User: The target is a YlxR family protein from Actinomycetaceae: MVRTCVGCSRRALRADLIRVVVSKDGVCTVDPTSAQPGRGAWIHPDPTCIETARKRRAFQRALSCEDDIDAHMWDQLGQVASSRAHSALVE

The starting nanobody, numbered sequentially along its chain, is: EVQLVESGGGLVQPGRSLTLSCAASGSISDRYIYGWYRQAPGKQRELVAAIHRDTTYYADSVKGRFTISRDNAKNSIYLQMNSLRPEDTALYYCARFDLRRPYKRYWGQGTQVTVSS

Co-folded model of the target and the binder:
């Protein structure tokens, strides 16, 4: 299954991407298992994609999140990306 | 496509130092994690050290003795190996991992390090 990364706008396998969801209250949160209900957007676990999405407000545009996404969400996104990189390194 | 070429291996006495180099044919980028692995005869290949941006990882057996670094201008990754021991004897491989394709890996041909007692 294929999704578009909101950071680089390239298509990728869903398994290679991290999902972010929005609540009814407009709060965007990381969905590491891709199991949470609701509208989602997808991003590569690559710092360049994450930095671009933050600068260009990609999740606000894709999910109608509140204008100010909490710094906690960005930290969590970075932590999930780092965890996937570590798993790939150790097999 | 991308080539990784290791150099700097050799025969050294215990307690001495070596620096391994890995020249990448492509540019060094934050998209990729670069690592050093080693494989001794009859053993499985094991991760020795890895570097991504400002973050480094080391196997417990080499912490405090080995240092991984990168030089983006030279498209090169280095492994400084101090206080070498006979158990460090192995074929050392440079590797590149693509954060956007976690199962796609690029390996060098390896450089032999032999620490003789």
């Amino acid at each position: 299954m294929v999704r578009t990364c909101v950071g680089c706008s390239r298509r990728a396998l869903r398994a290679d991407l991290i999902r972010v969801v929005v609540s009814k209250d407009g709060v965007c949160t990381v969905d590491p298992t891709s199991a949470q209900p609701g509208r989602g957007a997808w991003i590569h676990p690559d710092p360049t994609c994450i930095e671009t999405a933050r600068k260009r407000r990609a999740f606000q545009r894709a999910l109608s999140c509140e204008d100010d996404i909490d710094a906690h969400m960005w930290d969590q996104l970075g932590q999930v990306a780092s965890s996937r990189a570590h798993s790939a390194l150790v097999e | 496509e991308v080539q990784l070429v290791e150099s700097g291996g050799g025969l050294v006495q215990p307690g001495r130092s070596l620096t391994l180099s890995c020249a990448a044919s492509g540019s060094i980028s934050d998209r990729y994690i670069y690592g050093w692995y080693r494989q001794a005869p009859g053993k499985q290949r094991e991760l020795v050290a890895a570097i991504h941006r400002d973050t480094t990882y080391y196997a417990d057996s080499v912490k405090g003795r080995f240092t991984i670094s990168r030089d983006n201008a030279k498209n090169s990754i280095y492994l400084q190996m101090n206080s070498l021991r006979p158990e460090d004897t192995a074929l050392y491989y440079c590797a590149r991992f693509d954060l956007r394709r976690p199962y796609k890996r690029y390996w060098g041909q390896g450089t032999q390090v032999t620490v003789s007692s």

Reply: Every structure and every effect on binding described here comes from computation, not experiment.

User: How do the nanobody replacements D30E, I33L and R105F change affinity for the target?

Reply: They probably lower it sharply. In the starting design, binder I33 rests against target L89, and D30 grazes target D46. Binder R105 hydrogen-bonds to the backbone of target A88 and forms a salt bridge with target E91. Phenylalanine can do neither, which may matter, but the variant cannot be placed reliably and no single replacement can be blamed. The start remains the template, the design each step builds on.

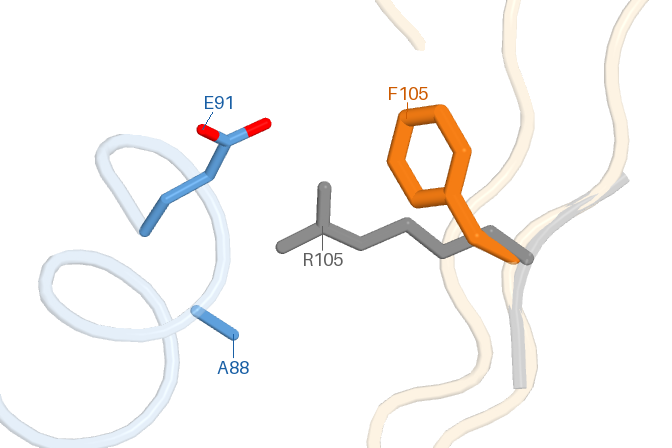
R105F is overlaid on the earlier pose near target A88 and E91, with the old side chain gray, the new one orange and target residues blue. Here and below, any dashes link polar atoms that lie close in one sampled model; the description keeps to bonds found in a majority of the models.

User: Tighter or looser binding after R53Q, R100D and R101Y?

Reply: Much looser, by prediction. Binder R53, R100 and R101 form salt bridges with target E51, D46 and D16, respectively. This step removes those positive charges and could put an aspartate beside target D46. Poorer charge matching is plausible, though no dependable pose confirms it.

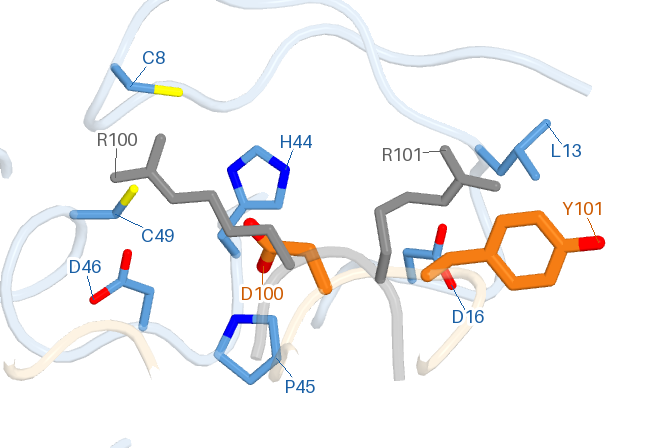
R100D and R101Y are overlaid on the earlier pose near target D16, H44 and D46.

User: Should the R53S, F97L and R105K variant be considered a downgrade from the template?

Reply: No, it is a large predicted upgrade and becomes the template. Binder L97 touches target A88 as well as L89, which F97 already met. K105 trades the salt bridge with target E91 for a hydrogen bond to its backbone, keeping the bond to A88. S53 gives up target E51, while binder R31 settles against target D46. This step alone cannot apportion the credit.

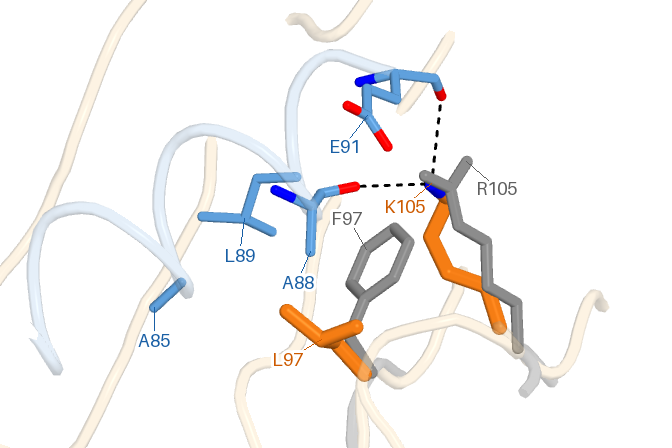
R105K and F97L are shown with target A88, L89 and E91.

User: Is the R31K variant predicted to be the better binder here?

Reply: No, predicted worse. Binder R31 lies against target D46, whereas lysine finds no lasting contact. Both are positive, so arginine's longer reach or broad, flat tip seems to matter beyond charge.

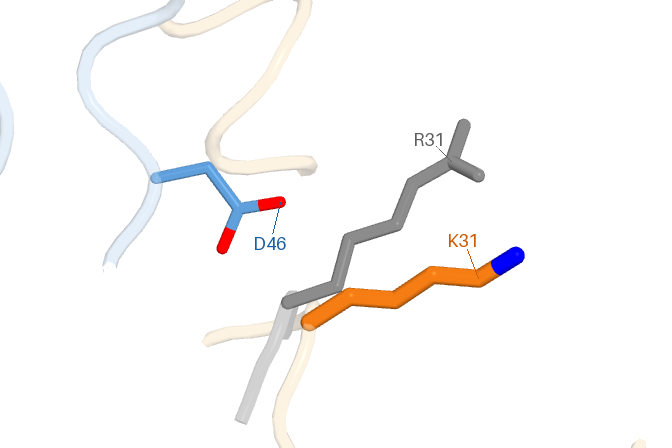
R31K is shown with target D46.

User: How do D30K, L99V and R100P change affinity?

Reply: They probably lower it greatly. Binder D30 only skims the target, but L99 leans on target D46, and R100 meets target H44, pairs with D46 and hydrogen-bonds to T48. Proline cannot supply those polar interactions and restricts the loop's backbone. That makes it a suspect, although the replacements come together and the variant's pose is uncertain.

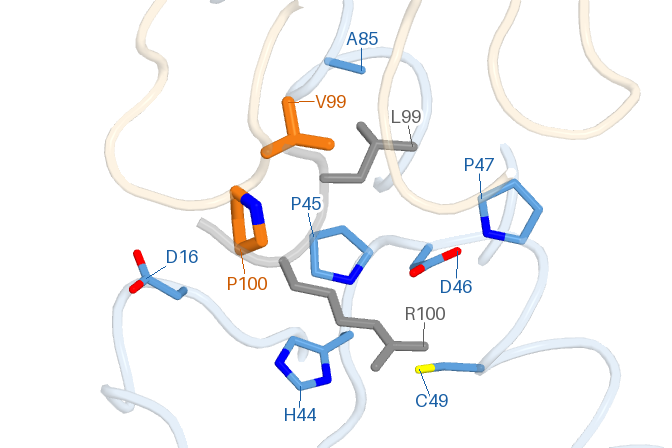
R100P and L99V are shown with target H44, P45, D46 and C49.

User: Tighter or looser after K105V?

Reply: Far looser, as modelled. Binder K105 donates hydrogen bonds to the backbone of target A88 and E91. Valine's short side chain has no donor, and the variant finds no convincing pose, suggesting that these bonds help anchor the nanobody.

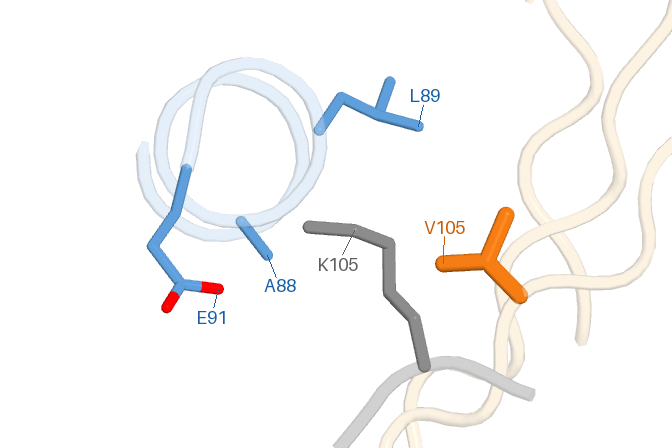
K105V is shown with target A88, L89 and E91.

User: Is K105N a downgrade from the template?

Reply: Yes, a large predicted downgrade. Asparagine merely brushes target A88 and makes neither of lysine's backbone bonds, and binder R31 loses target D46. Polarity alone appears insufficient here, since the side chain must also reach its partners.

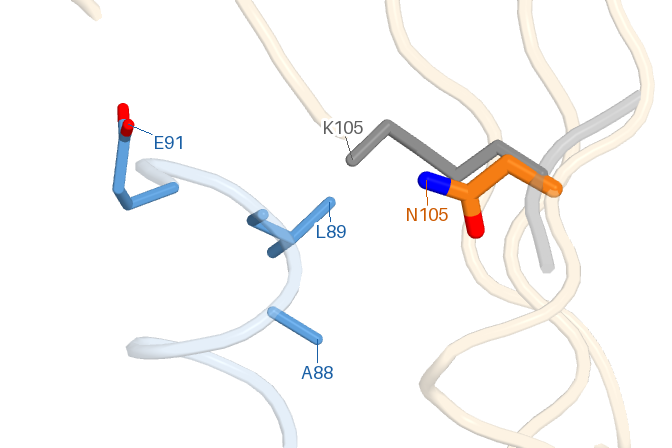
K105N is shown with target A88, L89 and E91.

User: Is the I33L, H52I and L99K variant predicted to bind better?

Reply: No, predicted much worse. Binder L33 adds target A85 to its L89 contact, position 52 shifts from target P47 to L89, and binder K105 also meets L89. Position 99 moves from target D46 to P47, and binder R31 leaves D46 too. Losing support around target D46 may outweigh the additions, but the individual effects are unresolved.

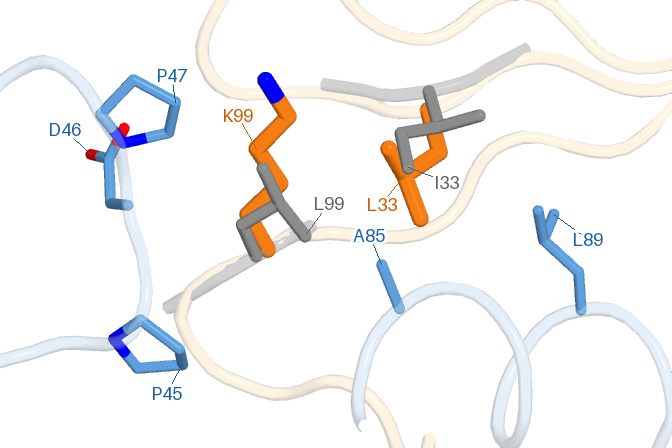
L99K and I33L are shown with target D46, P47, A85 and L89.

User: What do R31N, I33F and Y103I do to affinity?

Reply: They probably reduce it severely. Binder position 31 exchanges target D46 for a hydrogen bond to T48, F33 reaches target A85 alongside L89, and position 103 stays against target D16. Binder P102 loses D16, while contacts appear elsewhere, including binder Y57 with target H86. These shifts do not readily explain so large a drop.

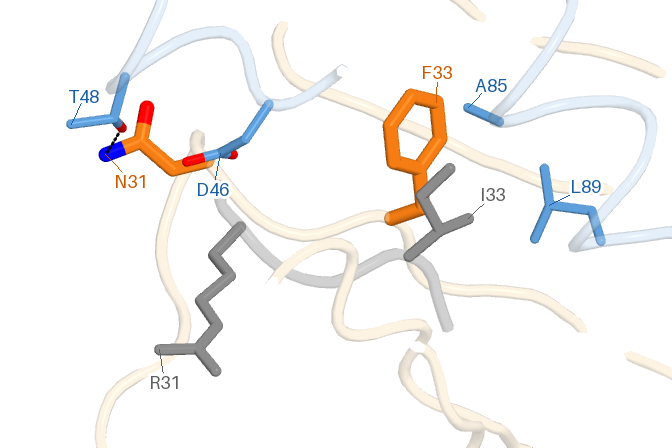
I33F and R31N are shown with target D46, T48, A85 and L89.

User: Tighter or looser after Y103S?

Reply: Tighter in the prediction, so S103 joins the template. Tyrosine simply rests against target D16, whereas serine hydrogen-bonds to it through both side chain and backbone. A small polar residue probably lets the loop meet this aspartate at a better bonding geometry.

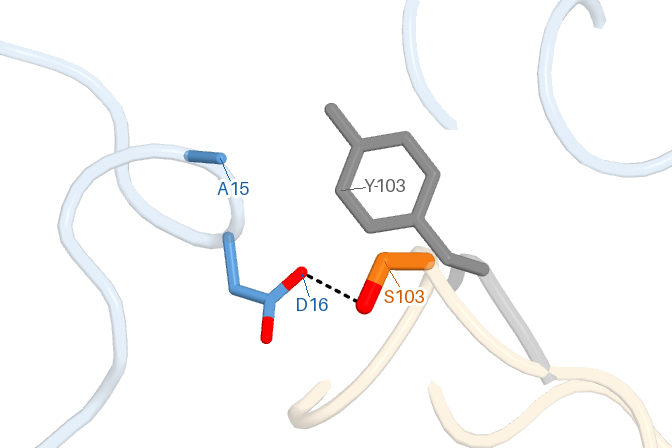
Y103S is shown with target A15 and D16.

User: Should S103H count as a downgrade?

Reply: No, essentially a lateral move in predicted binding. Histidine keeps a hydrogen bond to target D16 but loses the one from the binder backbone. Binder R100 gains a bond to target T48, which may compensate. The template keeps serine.

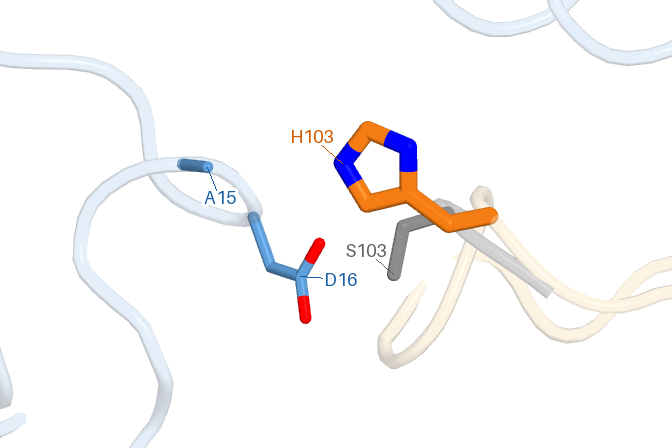
S103H is shown with target A15 and D16.

User: Is the K105R variant predicted to be the better binder?

Reply: No, predicted worse. Arginine keeps the bonds to the backbone of target A88 and E91 and adds L89, but binder S103 loses its backbone bond to target D16. The bulkier tip may displace the loop, so a local gain could carry a cost nearby.

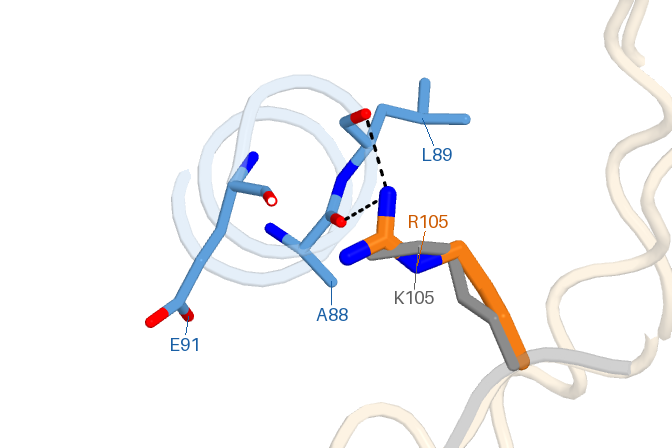
K105R is shown with target A88, L89 and E91.

User: How do L97W, R100N and K105V change affinity?

Reply: They probably lower it steeply, and no trustworthy pose emerges. Binder L97 fits against target A85, A88 and L89, where tryptophan may be too bulky. N100 cannot keep the salt bridge to target D46, and V105 cannot make lysine's hydrogen bonds. Since K105V is very damaging alone, this step says little about the other replacements.

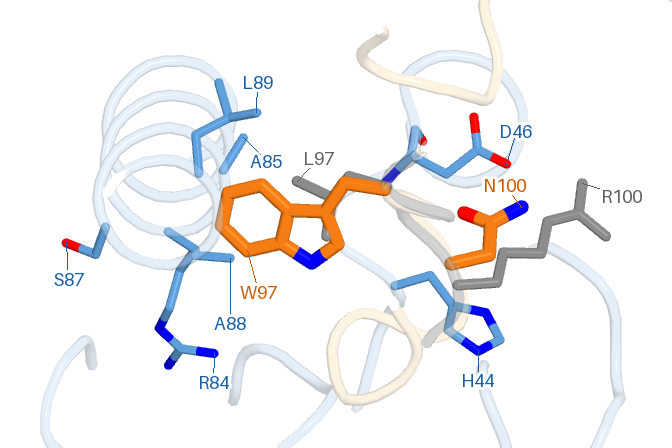
L97W and R100N are overlaid on the earlier pose near target H44, D46, A88 and L89.

User: Tighter or looser after Y57K?

Reply: Neither, really, by prediction. Tyrosine and lysine both just graze target H86, which suggests a peripheral position. Binder H52 loses contact with target P47 at no evident cost. The template keeps Y57.

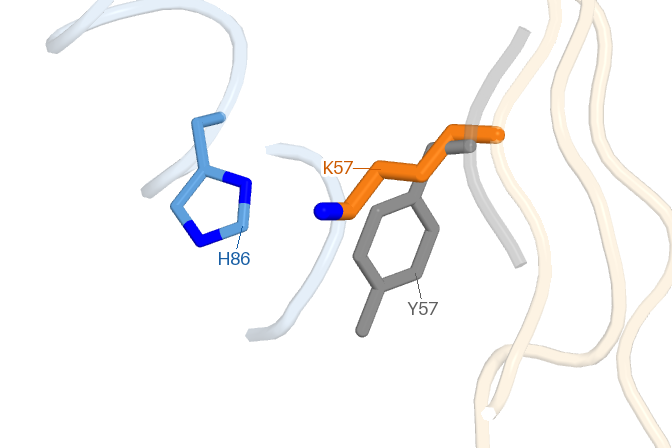
Y57K is shown with target H86.

User: Would R101T be a downgrade from the template?

Reply: No, the computed binding is about level. Although binder R101 pairs with target D16 in the starting design, it hardly reaches it in this template, and neither does threonine. There seems to be little left to lose, and R101 stays.

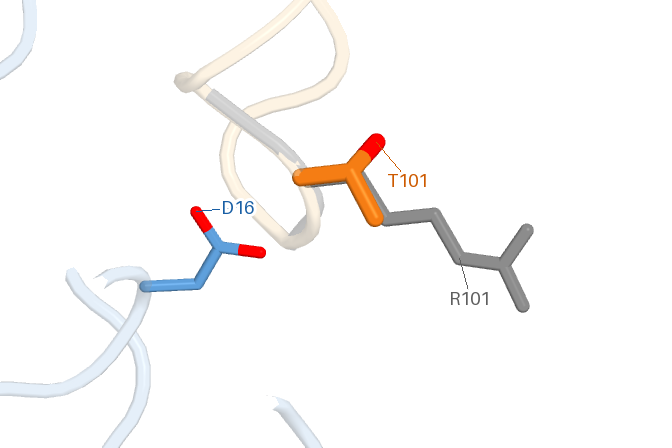
R101T is shown with target D16.

User: Is the I33Y variant predicted to bind better?

Reply: No, predicted comparable. Tyrosine preserves isoleucine's contact with target L89 and extends to A85, while binder H52 parts from target P47. The site apparently accommodates a ring without a net benefit, so I33 stays.

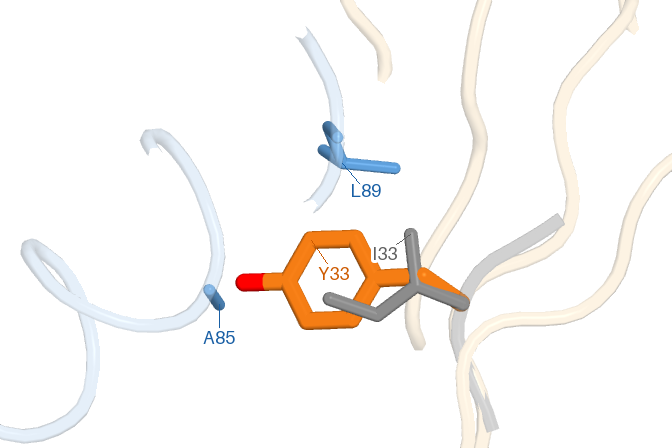
I33Y is shown with target A85 and L89.

User: How does P102L change affinity?

Reply: It probably raises it, and L102 enters the template. Proline sits against target D16, while leucine nestles among target P45 and the helix residues R84, A85 and A88. Binder K105 adds a bond to the backbone of target L89, though binder L97 gives up target A85. Covering this patch with a nonpolar side chain is a likely benefit, and releasing proline's backbone constraint may also help.

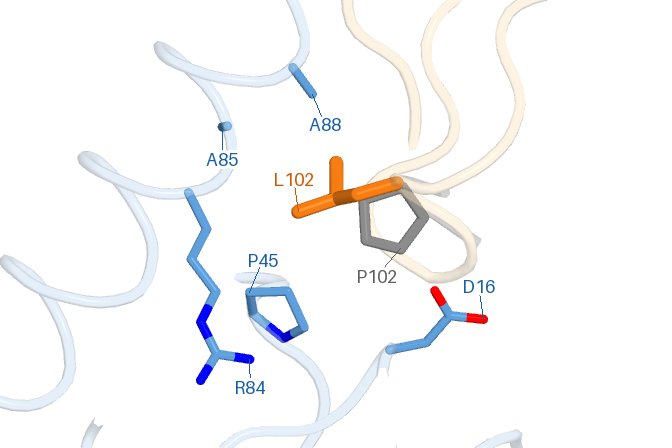
P102L is shown with target D16, P45, R84, A85 and A88.

User: Tighter or looser after L97F?

Reply: Looser, as modelled. Either residue contacts target A88 and L89. With phenylalanine, however, binder L102 loses target P45, and K105 rests against target A88 but drops its bond to the L89 backbone. The larger, rigid ring may push its neighbours out of position.

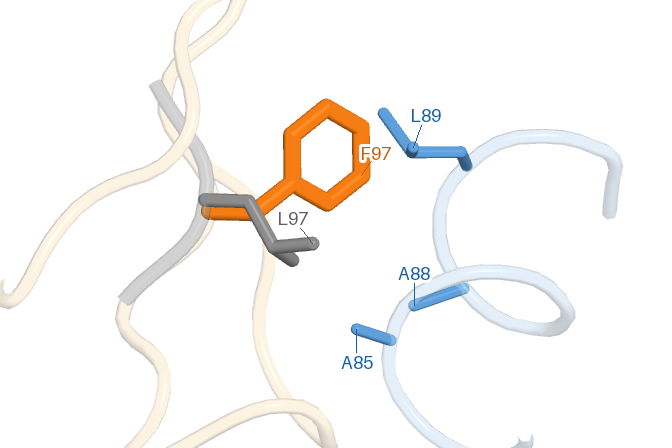
L97F is shown with target A85, A88 and L89.

User: Is the I33V, L99V and R100Y variant a downgrade?

Reply: Yes, a large predicted downgrade. Binder V33 and V99 keep their contacts with target L89 and D46, respectively. Y100 retains target H44, D46 and C49 and adds C8, but has no salt bridge to D46. Binder R31 also comes close to the like-charged target R10, and binder L102 loses target A85. Poorer electrostatics is a reasonable inference, though no replacement is isolated.

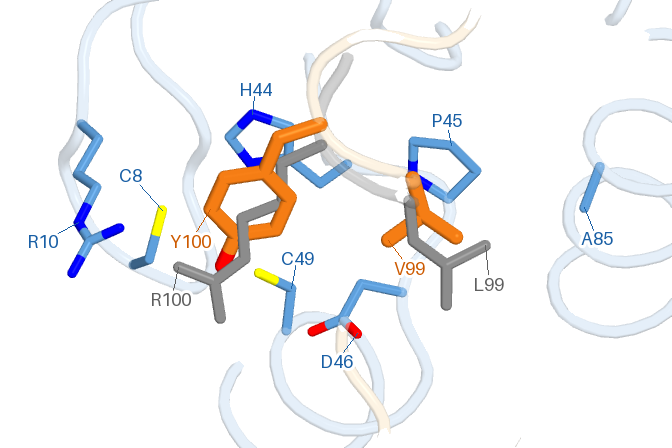
R100Y and L99V are shown with target C8, R10, H44, D46 and C49.

User: Which design comes out best overall?

Reply: The template carrying R53S, F97L, P102L, Y103S and R105K, which has a confidently modelled interface and far better predicted binding than the start. Its sequence is: EVQLVESGGGLVQPGRSLTLSCAASGSISDRYIYGWYRQAPGKQRELVAAIHSDTTYYADSVKGRFTISRDNAKNSIYLQMNSLRPEDTALYYCARLDLRRLSKKYWGQGTQVTVSS

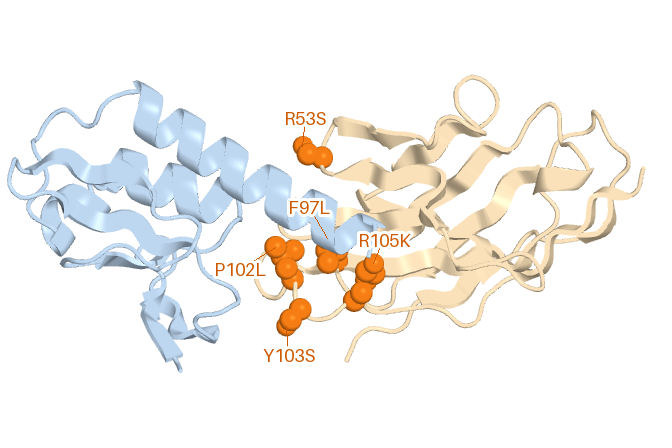
The whole final complex is shown with the target pale blue, the binder pale orange and the side chains that differ from the start as orange spheres.

User: What does this target want from a binder?

Reply: The predictions favor nonpolar side chains of fitting size along the target helix from R84 to L89. In the binder's CDR3 loop, leucine is preferred to phenylalanine at 97 and to proline at 102. Binder I33, Y37, L47 and A50 gather around target L89, with Y37 also bonding to its backbone.

They also favor well-placed polar groups around that patch. Lysine at binder 105 reaches the backbone of target A88, L89 and E91, and serine or histidine at 103 hydrogen-bonds to target D16. Near target D46, they favor keeping binder R31, L99 and the salt-bridging R100, although the evidence for 99 and 100 comes only from combined replacements.

Binder positions 57 and 101 tolerate the single replacements tried, as 33 tolerates tyrosine. The predictions argue against short side chains at 105 and, less strongly, arginine there, lysine at 31 or phenylalanine at 97. Removing the positive charge at 100 also looks risky. Added contacts are no guarantee of better predicted binding, especially when neighbouring residues lose theirs.